# Side-chain requirements for a nanobody against a Desulfovibrio FabA-like domain

A surface that mixes small nonpolar groups, exposed backbone and charged side chains poses a problem of fit: a binder must cover the nonpolar parts without depriving the polar ones of hydrogen-bond partners. The site considered here, on a FabA-like domain protein from Desulfovibrio, has this character. It spans a proline-rich N-terminus, two strands and the end of a helix.

Target sequence: MMPPLEAVLRFPGHASLLADHFPGAPRVPGSCLLEAMRRAVEEAFPSRRVCAVRRARFRHFVLPDSDLLCRMEPGDRGDALPSEVRCRLLHGDACLAEAVFSLE

Starting nanobody: EVQLLESGGGEVQPGGSLRLSCAASGFNFDSSQISWYRQAPGKQREWVSVILRTGSIYYAESVKGRFTISRDNAKNTLYLQMSSLRAEDTAVYYCAKFELSNMSPGYYWGQGTLVTVKP

Here is the predicted structure of the unmutated complex.
């Protein structure tokens, strides 16, 4: 059984894509959040690959240059590597975004 | 850079106790998850215990009730208090950190400390 795994994740504010979307008050697009969470899951479980996104929710705006806590919660499938991981981006007590990934 | 150094391993009789330490540097210890793993001879490395950034504590079933994880943020040190030790607890014990925010993301491991429980 794998326990929850946490690490800090940050989106640089100088990225040209962010400047084009929200001039003067940039916000990280949901597609960028999703891609970052997918990559974090693959770094955490390097013998596996994400093959599907089961669910994604974007609850609050995410500002660039914020340190976010990326929490990954693997499904309990005994001692085997996980086939599903819930990933949440947290700032303090707030969940800003979440996704559930299927792994192969 | 992330550095982890385990200590406190040694030889002990069954039923005995040891306390392992993991000295950490190169990152913000207060806001980090650091875990204990172990690797017995001829076996794959397995997870033992973790204390999350939020303070939540988890144990592998094989050690639950016998091992206690704790941390001292003032000393940047993670501890594993092991009691009621058994022969199957013989292993090299590692602390580990999962990192996403530097140029080399992934797991960082200490060098390990050997625990031997004599039959």

All structures are computed, so every effect on binding is a prediction rather than a measurement. Numbering is sequential along each chain and follows no antibody scheme. Each candidate is an edited copy of the working design, the best nanobody so far, and is compared with it. Residues belong to the binder unless assigned to the target.

## The N-terminal strand and neighboring helix

The first candidate combines Q33G in CDR1 with F98Y in CDR3. Q33 hydrogen-bonds to the backbone of target P4 and E6, while F98 lies among target L5, A7, E43, A44 and M72. Next to the starting design, this variant is predicted to bind worse, and it cannot be placed reliably. Glycine removes the bonding amide and tyrosine brings a hydroxyl to a largely nonpolar patch, so either could be responsible.

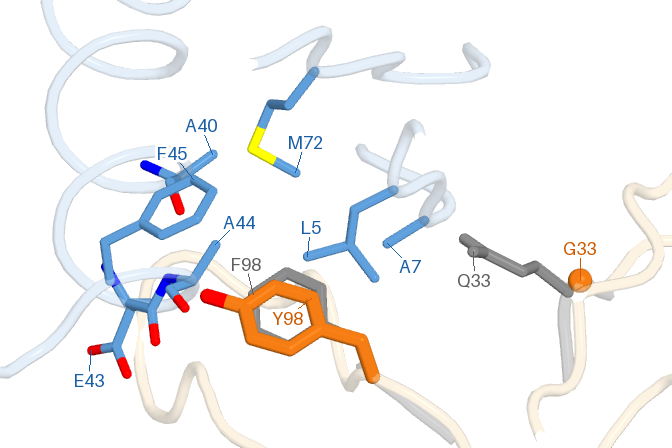
F98Y and Q33G laid onto the earlier pose, with old side chains gray, new ones orange and target residues, including L5, A44 and M72, blue. These views use one predicted model apiece and draw its polar contacts as dashes; only those that persist from model to model count as bonds in the text.

F98Y next appears with T54S and Y58E in CDR2. T54 grazes target R71, and Y58 rests against target P3 and P4. The variant is expected to associate less readily than the working design. Its geometry is uncertain, but glutamate is plausibly a poor substitute for an aromatic ring against prolines.

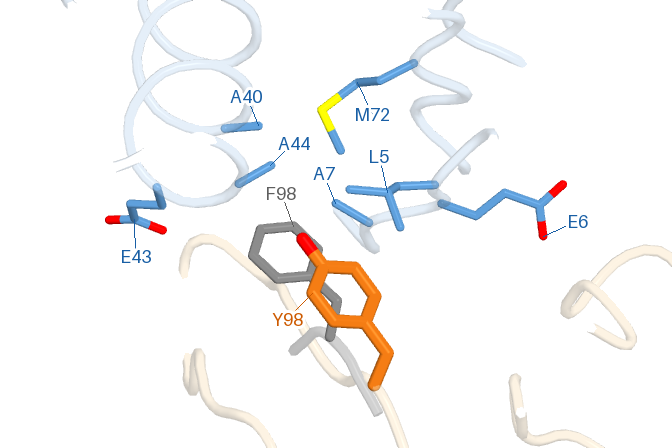
F98Y near target L5, A7, A44 and M72.

Q33K, P105R and Y107V alter contacts with both strand and helix. Q33 bonds to the target backbone, P105 touches target E43, and Y107 lies against target A44 and hydrogen-bonds to its backbone. Predicted affinity declines, and no dependable pose emerges. Lost backbone bonds or the two long cationic side chains could account for this.

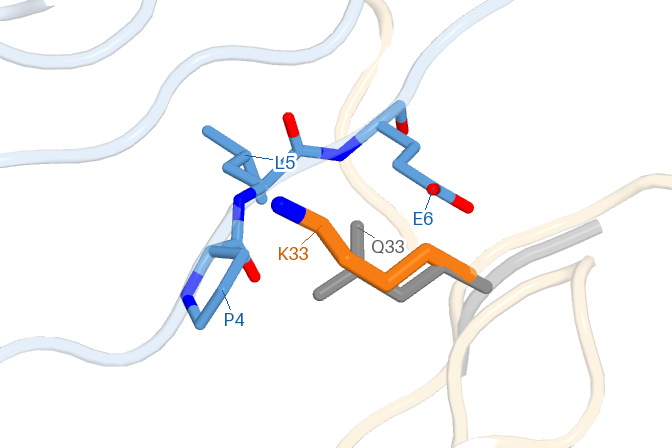
Q33K laid onto the earlier pose beside target P4, L5 and E6.

Within CDR3, F98Y is joined by S101A and G106Y, at positions that only brush target V8 and E43, respectively. This candidate is modelled to bind worse than the working design, with its contacts unresolved. The hydroxyl at position 98 is again suspect, although replacing glycine with a large ring could also distort the loop.

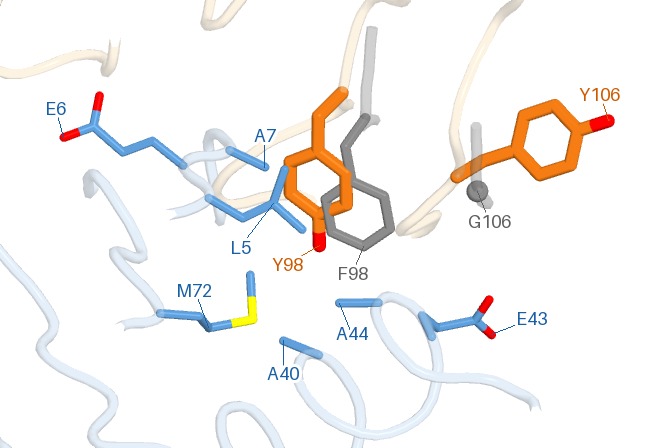
F98Y and G106Y overlaid on the earlier pose near target L5, E43 and A44.

Q33Y, Y58W and F98V enlarge two residues facing the target's N-terminal segment and shrink the one spanning its strand and helix. The variant is predicted to associate less readily, so the starting design remains the working design. Without a trustworthy pose, crowding at positions 33 and 58 and a cavity at 98 are only possibilities.

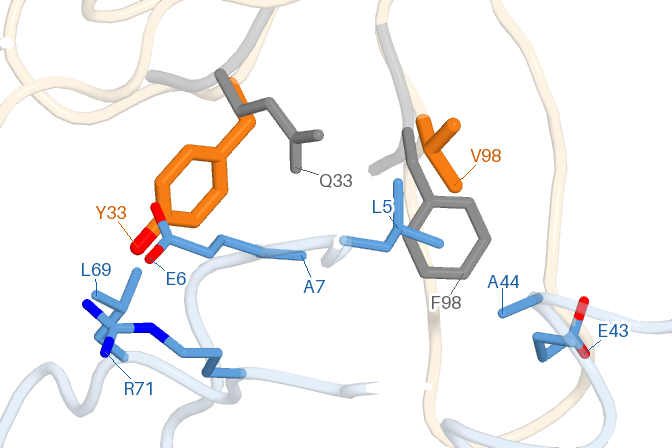
F98V and Q33Y overlaid on the earlier pose near target L5, E6 and A44.

## CDR2 and the strand surface

R53I replaces an arginine lying against target L69, and G106T replaces the glycine at the edge of target E43. Predicted affinity improves, and both edits enter the working design. I53 contacts target E6 and L69, and its backbone hydrogen-bonds to that glutamate, while T106 makes no steady contact. The pose shifts, bringing L52 against target L5 and R71 and drawing F98 off target A7 and E43. A compact nonpolar residue may suit this strand surface better than arginine, although the two edits cannot be separated.

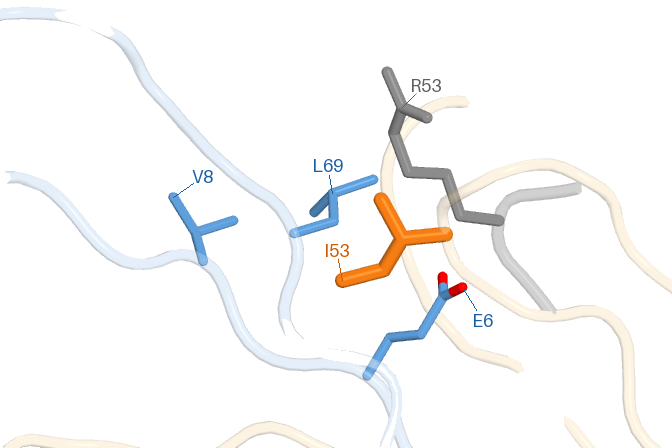
R53I with target E6, V8 and L69.

The next candidate carries S56D, Y58T and F98Y. In the shifted pose, S56 hydrogen-bonds to target R71, Y58 covers target P4 and bonds to target E73, and F98 touches target L5. The variant is predicted to bind far worse and has no well-defined placement. Any attraction between aspartate and arginine apparently fails to offset the other changes.

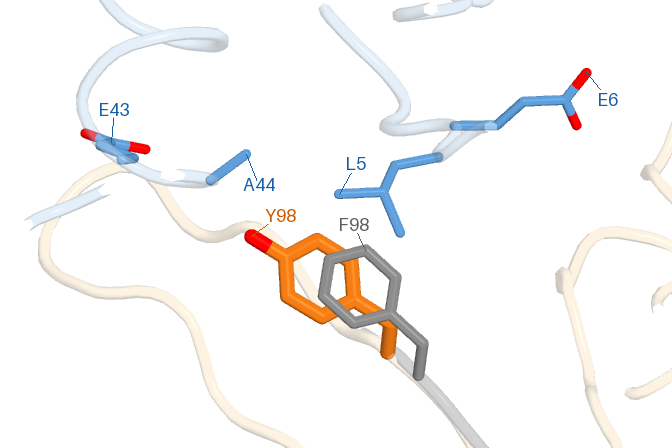
F98Y beside target L5, E6, E43 and A44.

V50I, Y58F and N102S are more conservative. V50 just reaches target P4, Y58 contacts target P4 and E73, and N102 has no stable partner. This variant is expected to associate more readily and becomes the working design. F58 keeps the proline contact without the hydrogen bond, I50 skims target P3 to L5, and S102 remains free. Another shift brings I53 onto target A7 and F98 onto target E43 and A44, at the expense of some W47 and L52 contacts. The gain may reflect this reseating more than any one side chain.

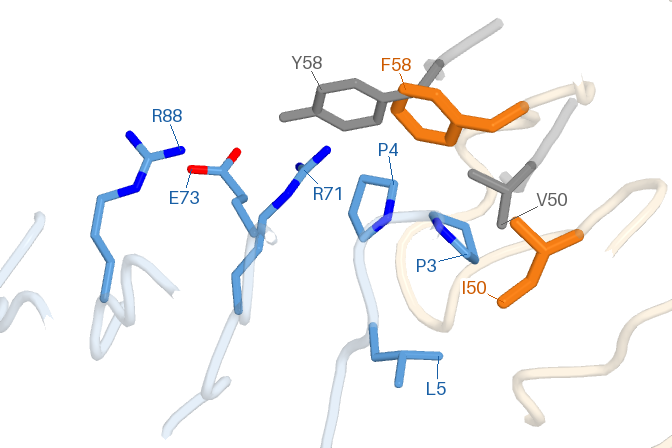
Y58F and V50I near target P3, P4, L5, R71 and E73.

F58Y then restores the hydroxyl beside target P4, together with L100F and Y107F. L100 sits among target A7, L9, A40 and E43, and Y107 bonds to the backbone of target A44. Predicted affinity declines sharply, leaving no credible pose. Phenylalanine may be too bulky at position 100, and at 107 it lacks the hydroxyl that presumably makes the bond.

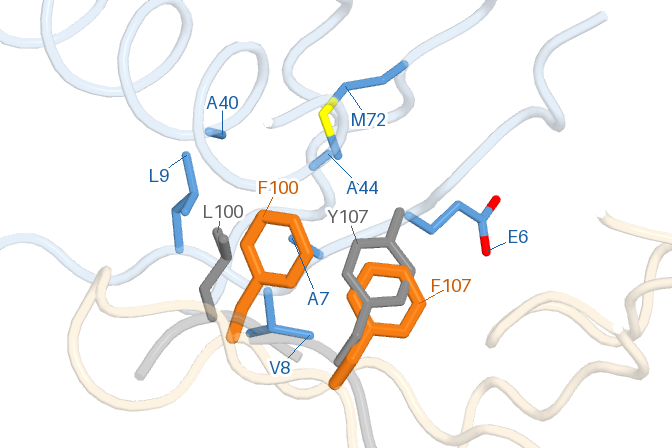
L100F and Y107F with target A7, L9, A40 and A44.

F58Y is also paired with S104K, which replaces a serine lacking any steady target contact. Next to the working design, the variant is computed to bind far worse, and its position is unresolved. The existing contacts do not explain so large a loss.

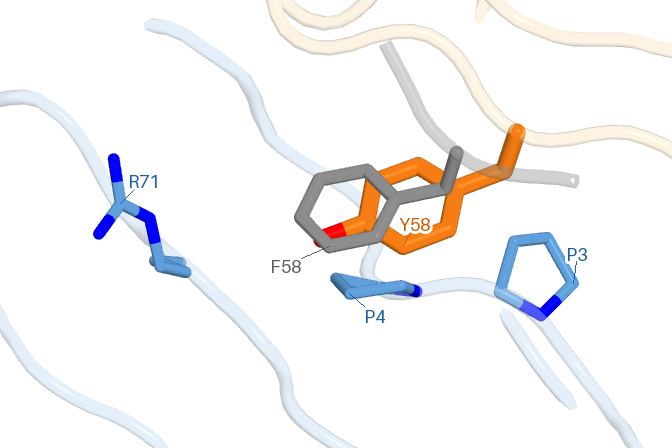
F58Y beside target P3, P4 and R71.

Q33H and I53L converge on target E6. Q33 bonds to its backbone, while I53 bonds to it through the binder's own backbone and also touches target A7 and L69. The variant is predicted to associate far less readily, with no reliable arrangement. Histidine may miss the bonding geometry of glutamine, or leucine may fit less well than β-branched isoleucine.

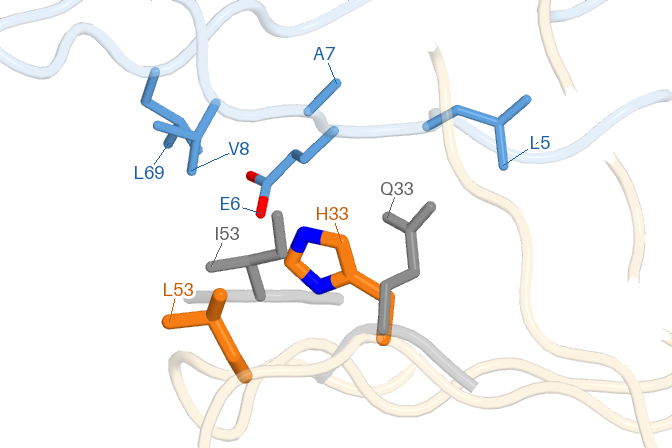
Q33H and I53L laid onto the earlier pose near target E6, A7 and L69.

I53L recurs with L52K and T106N. L52 lies against target P4 and E6, and T106 now touches and hydrogen-bonds to target E43. Modelled affinity falls steeply, and new contacts cannot be assigned. Leucine 53 is shared with the previous candidate, but partly burying a lysine or disturbing the helix contact could be as costly.

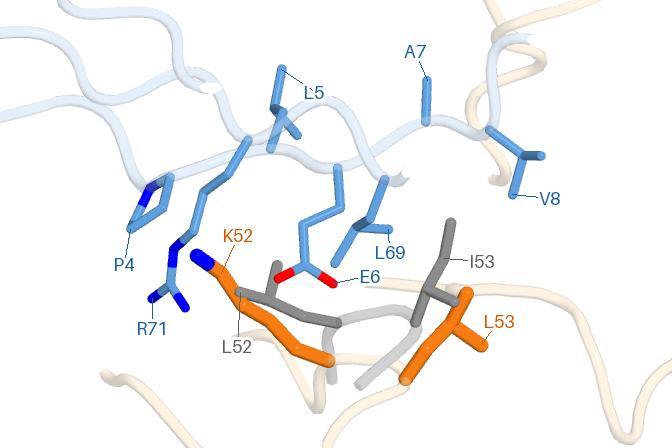
I53L and L52K laid onto the earlier pose near target P4, E6 and L69.

D30S, I50V and F58Y change an aspartate with no steady contact, an isoleucine skimming target P3 to L5, and the ring on target P4. This candidate is predicted to bind better, and all three edits are carried forward. Y58 keeps the proline contact and now also lies against target R71 and hydrogen-bonds to it. S30 stays free and V50 marginal, while W47 regains target P4 and L52 regains target L5. Since F58Y also appears in two large losses, its effect probably depends on the accompanying residues, perhaps including the smaller valine at 50.

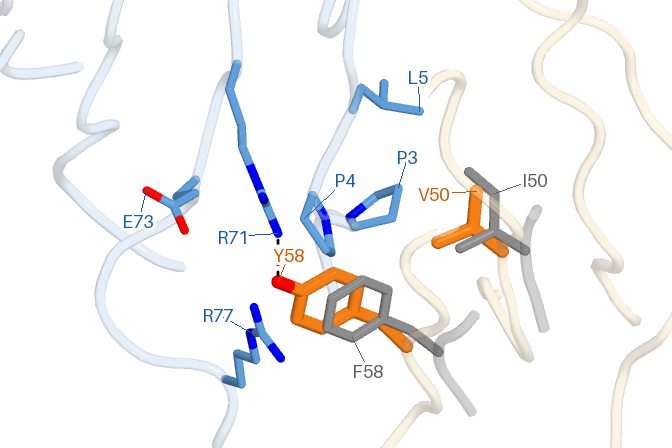
F58Y and I50V with target P3, P4, L5 and R71.

## The nonpolar center and its charged rim

S56D, Y58D and F98V are applied to this working design. S56 grazes target R71, Y58 spans target P4 and R71, and F98 contacts target L5, A44 and M72. The variant is expected to associate far less readily. In a shifted pose, D56 forms a salt bridge with target R71, but D58 keeps only the proline contact and V98 scarcely reaches target L5. L100 also leaves target A40 and E43. A peripheral ion pair seems unable to compensate for the lost packing.

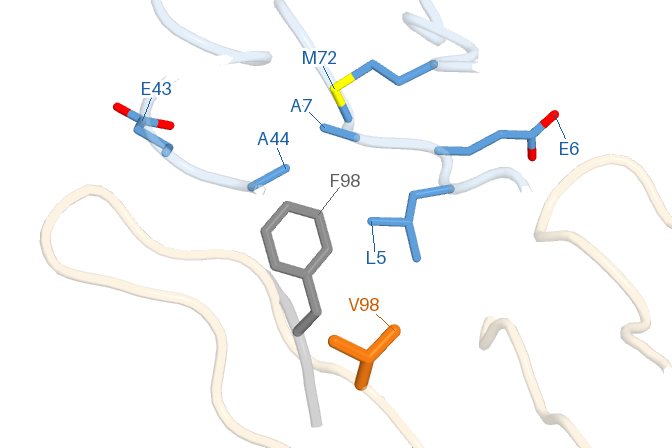
F98V among target L5, A7, A44 and M72.

Q33N, L52D and S56Y change two residues lying on target L5 and E6, along with the serine near target R71. Predicted affinity drops greatly, and the complex is poorly defined. Asparagine may be too short to preserve the backbone bond, and aspartate 52 could repel target E6.

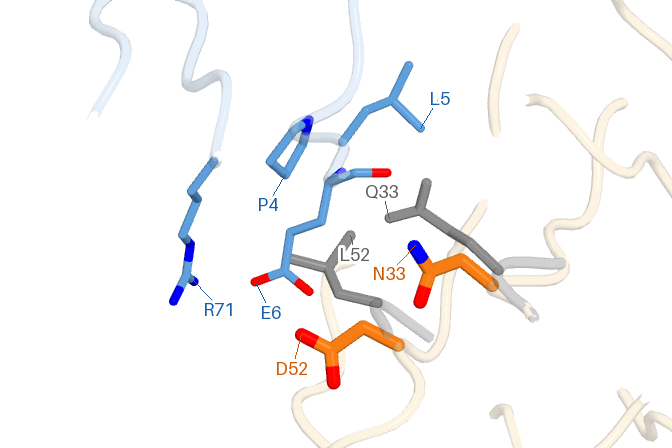
Q33N and L52D overlaid on the earlier pose near target P4, L5, E6 and R71.

Another candidate combines Q33H, V50Y and T106E. Q33 bonds to the backbone of target E6, V50 lightly touches target P4, and T106 bonds to target E43. It is modelled to bind far worse than the working design and finds no convincing pose. Besides the loss of glutamine, tyrosine may crowd the target's N-terminus, and glutamate would face a like charge.

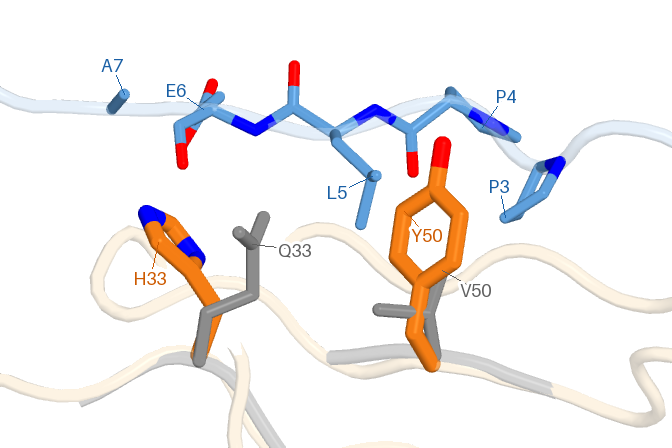
Q33H and V50Y overlaid on the earlier pose along target P3 to A7.

F98M, T106D and Y107F all face the helix. F98 contacts target L5, A44 and M72, while T106 and Y107 hydrogen-bond to target E43 and A44, respectively. The variant is predicted to associate far less readily. Its contacts are indeterminate, but a missing ring, an acid beside target E43 and a lost hydroxyl are each plausible costs.

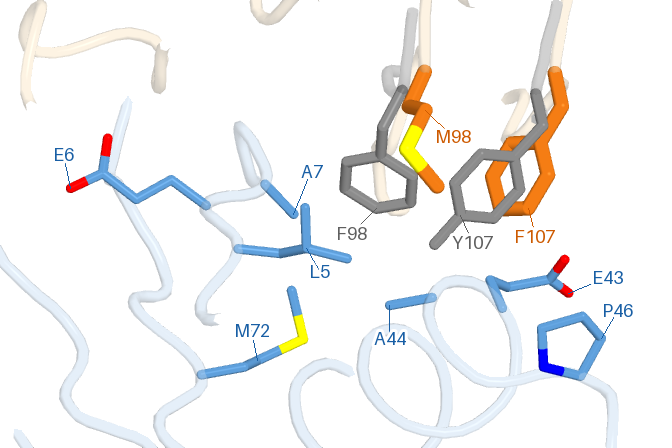
F98M and Y107F with target L5, E43, A44 and M72.

L52Y and T54A flank I53. L52 lies on target L5 and E6, and T54 now holds that glutamate through both backbone and side-chain hydrogen bonds. Computed affinity declines steeply, with no secure placement, and the working design stands. Alanine cannot supply the threonine hydroxyl, and tyrosine may overfill the space against the strand.

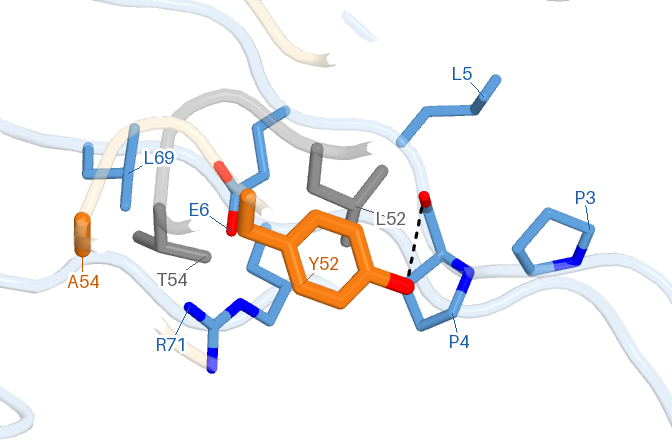
L52Y and T54A laid onto the earlier pose near target L5, E6, L69 and R71.

## The interface as a whole

The best design of the series differs from the start by D30S, R53I, N102S and G106T, positions 50 and 58 having returned to their initial residues. It is predicted to bind far better than the start, although its interface is modelled with only moderate confidence.

Final nanobody: EVQLLESGGGEVQPGGSLRLSCAASGFNFSSSQISWYRQAPGKQREWVSVILITGSIYYAESVKGRFTISRDNAKNTLYLQMSSLRAEDTAVYYCAKFELSSMSPTYYWGQGTLVTVKP

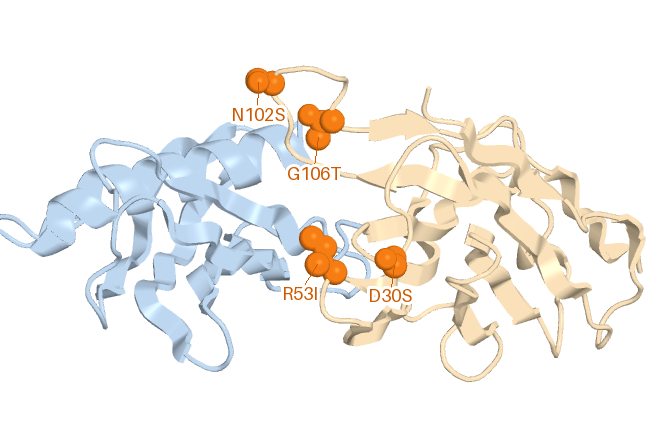
The final complex, with the target pale blue, the binder pale orange and side chains that differ from the start shown as orange spheres.

Because every candidate carries several edits, preferences at single positions remain inferences. Along the target's N-terminal strand, the predictions favor Q33 to reach the backbone, aliphatic L52 and I53 to cover the surface, and the small hydroxyl-bearing T54 to engage target E6. Aromatic W47 and Y58 cover the target's prolines. Phenylalanine also serves at 58, and the better ring appears to depend on context.

Between strand and helix, the predictions favor nonpolar F98 and L100, bordered by T106 and Y107 as hydrogen-bond partners for target E43 and the backbone of target A44. S30 and S102 have no evident contact role. Every candidate that replaces Q33, L52, F98 or Y107, or removes the ring at 58, is predicted to bind worse. The changes to avoid are therefore those that shrink or add polarity to the central packing residues, crowd the strand, give up bonds to the target backbone, or place acids beside target E6 and E43.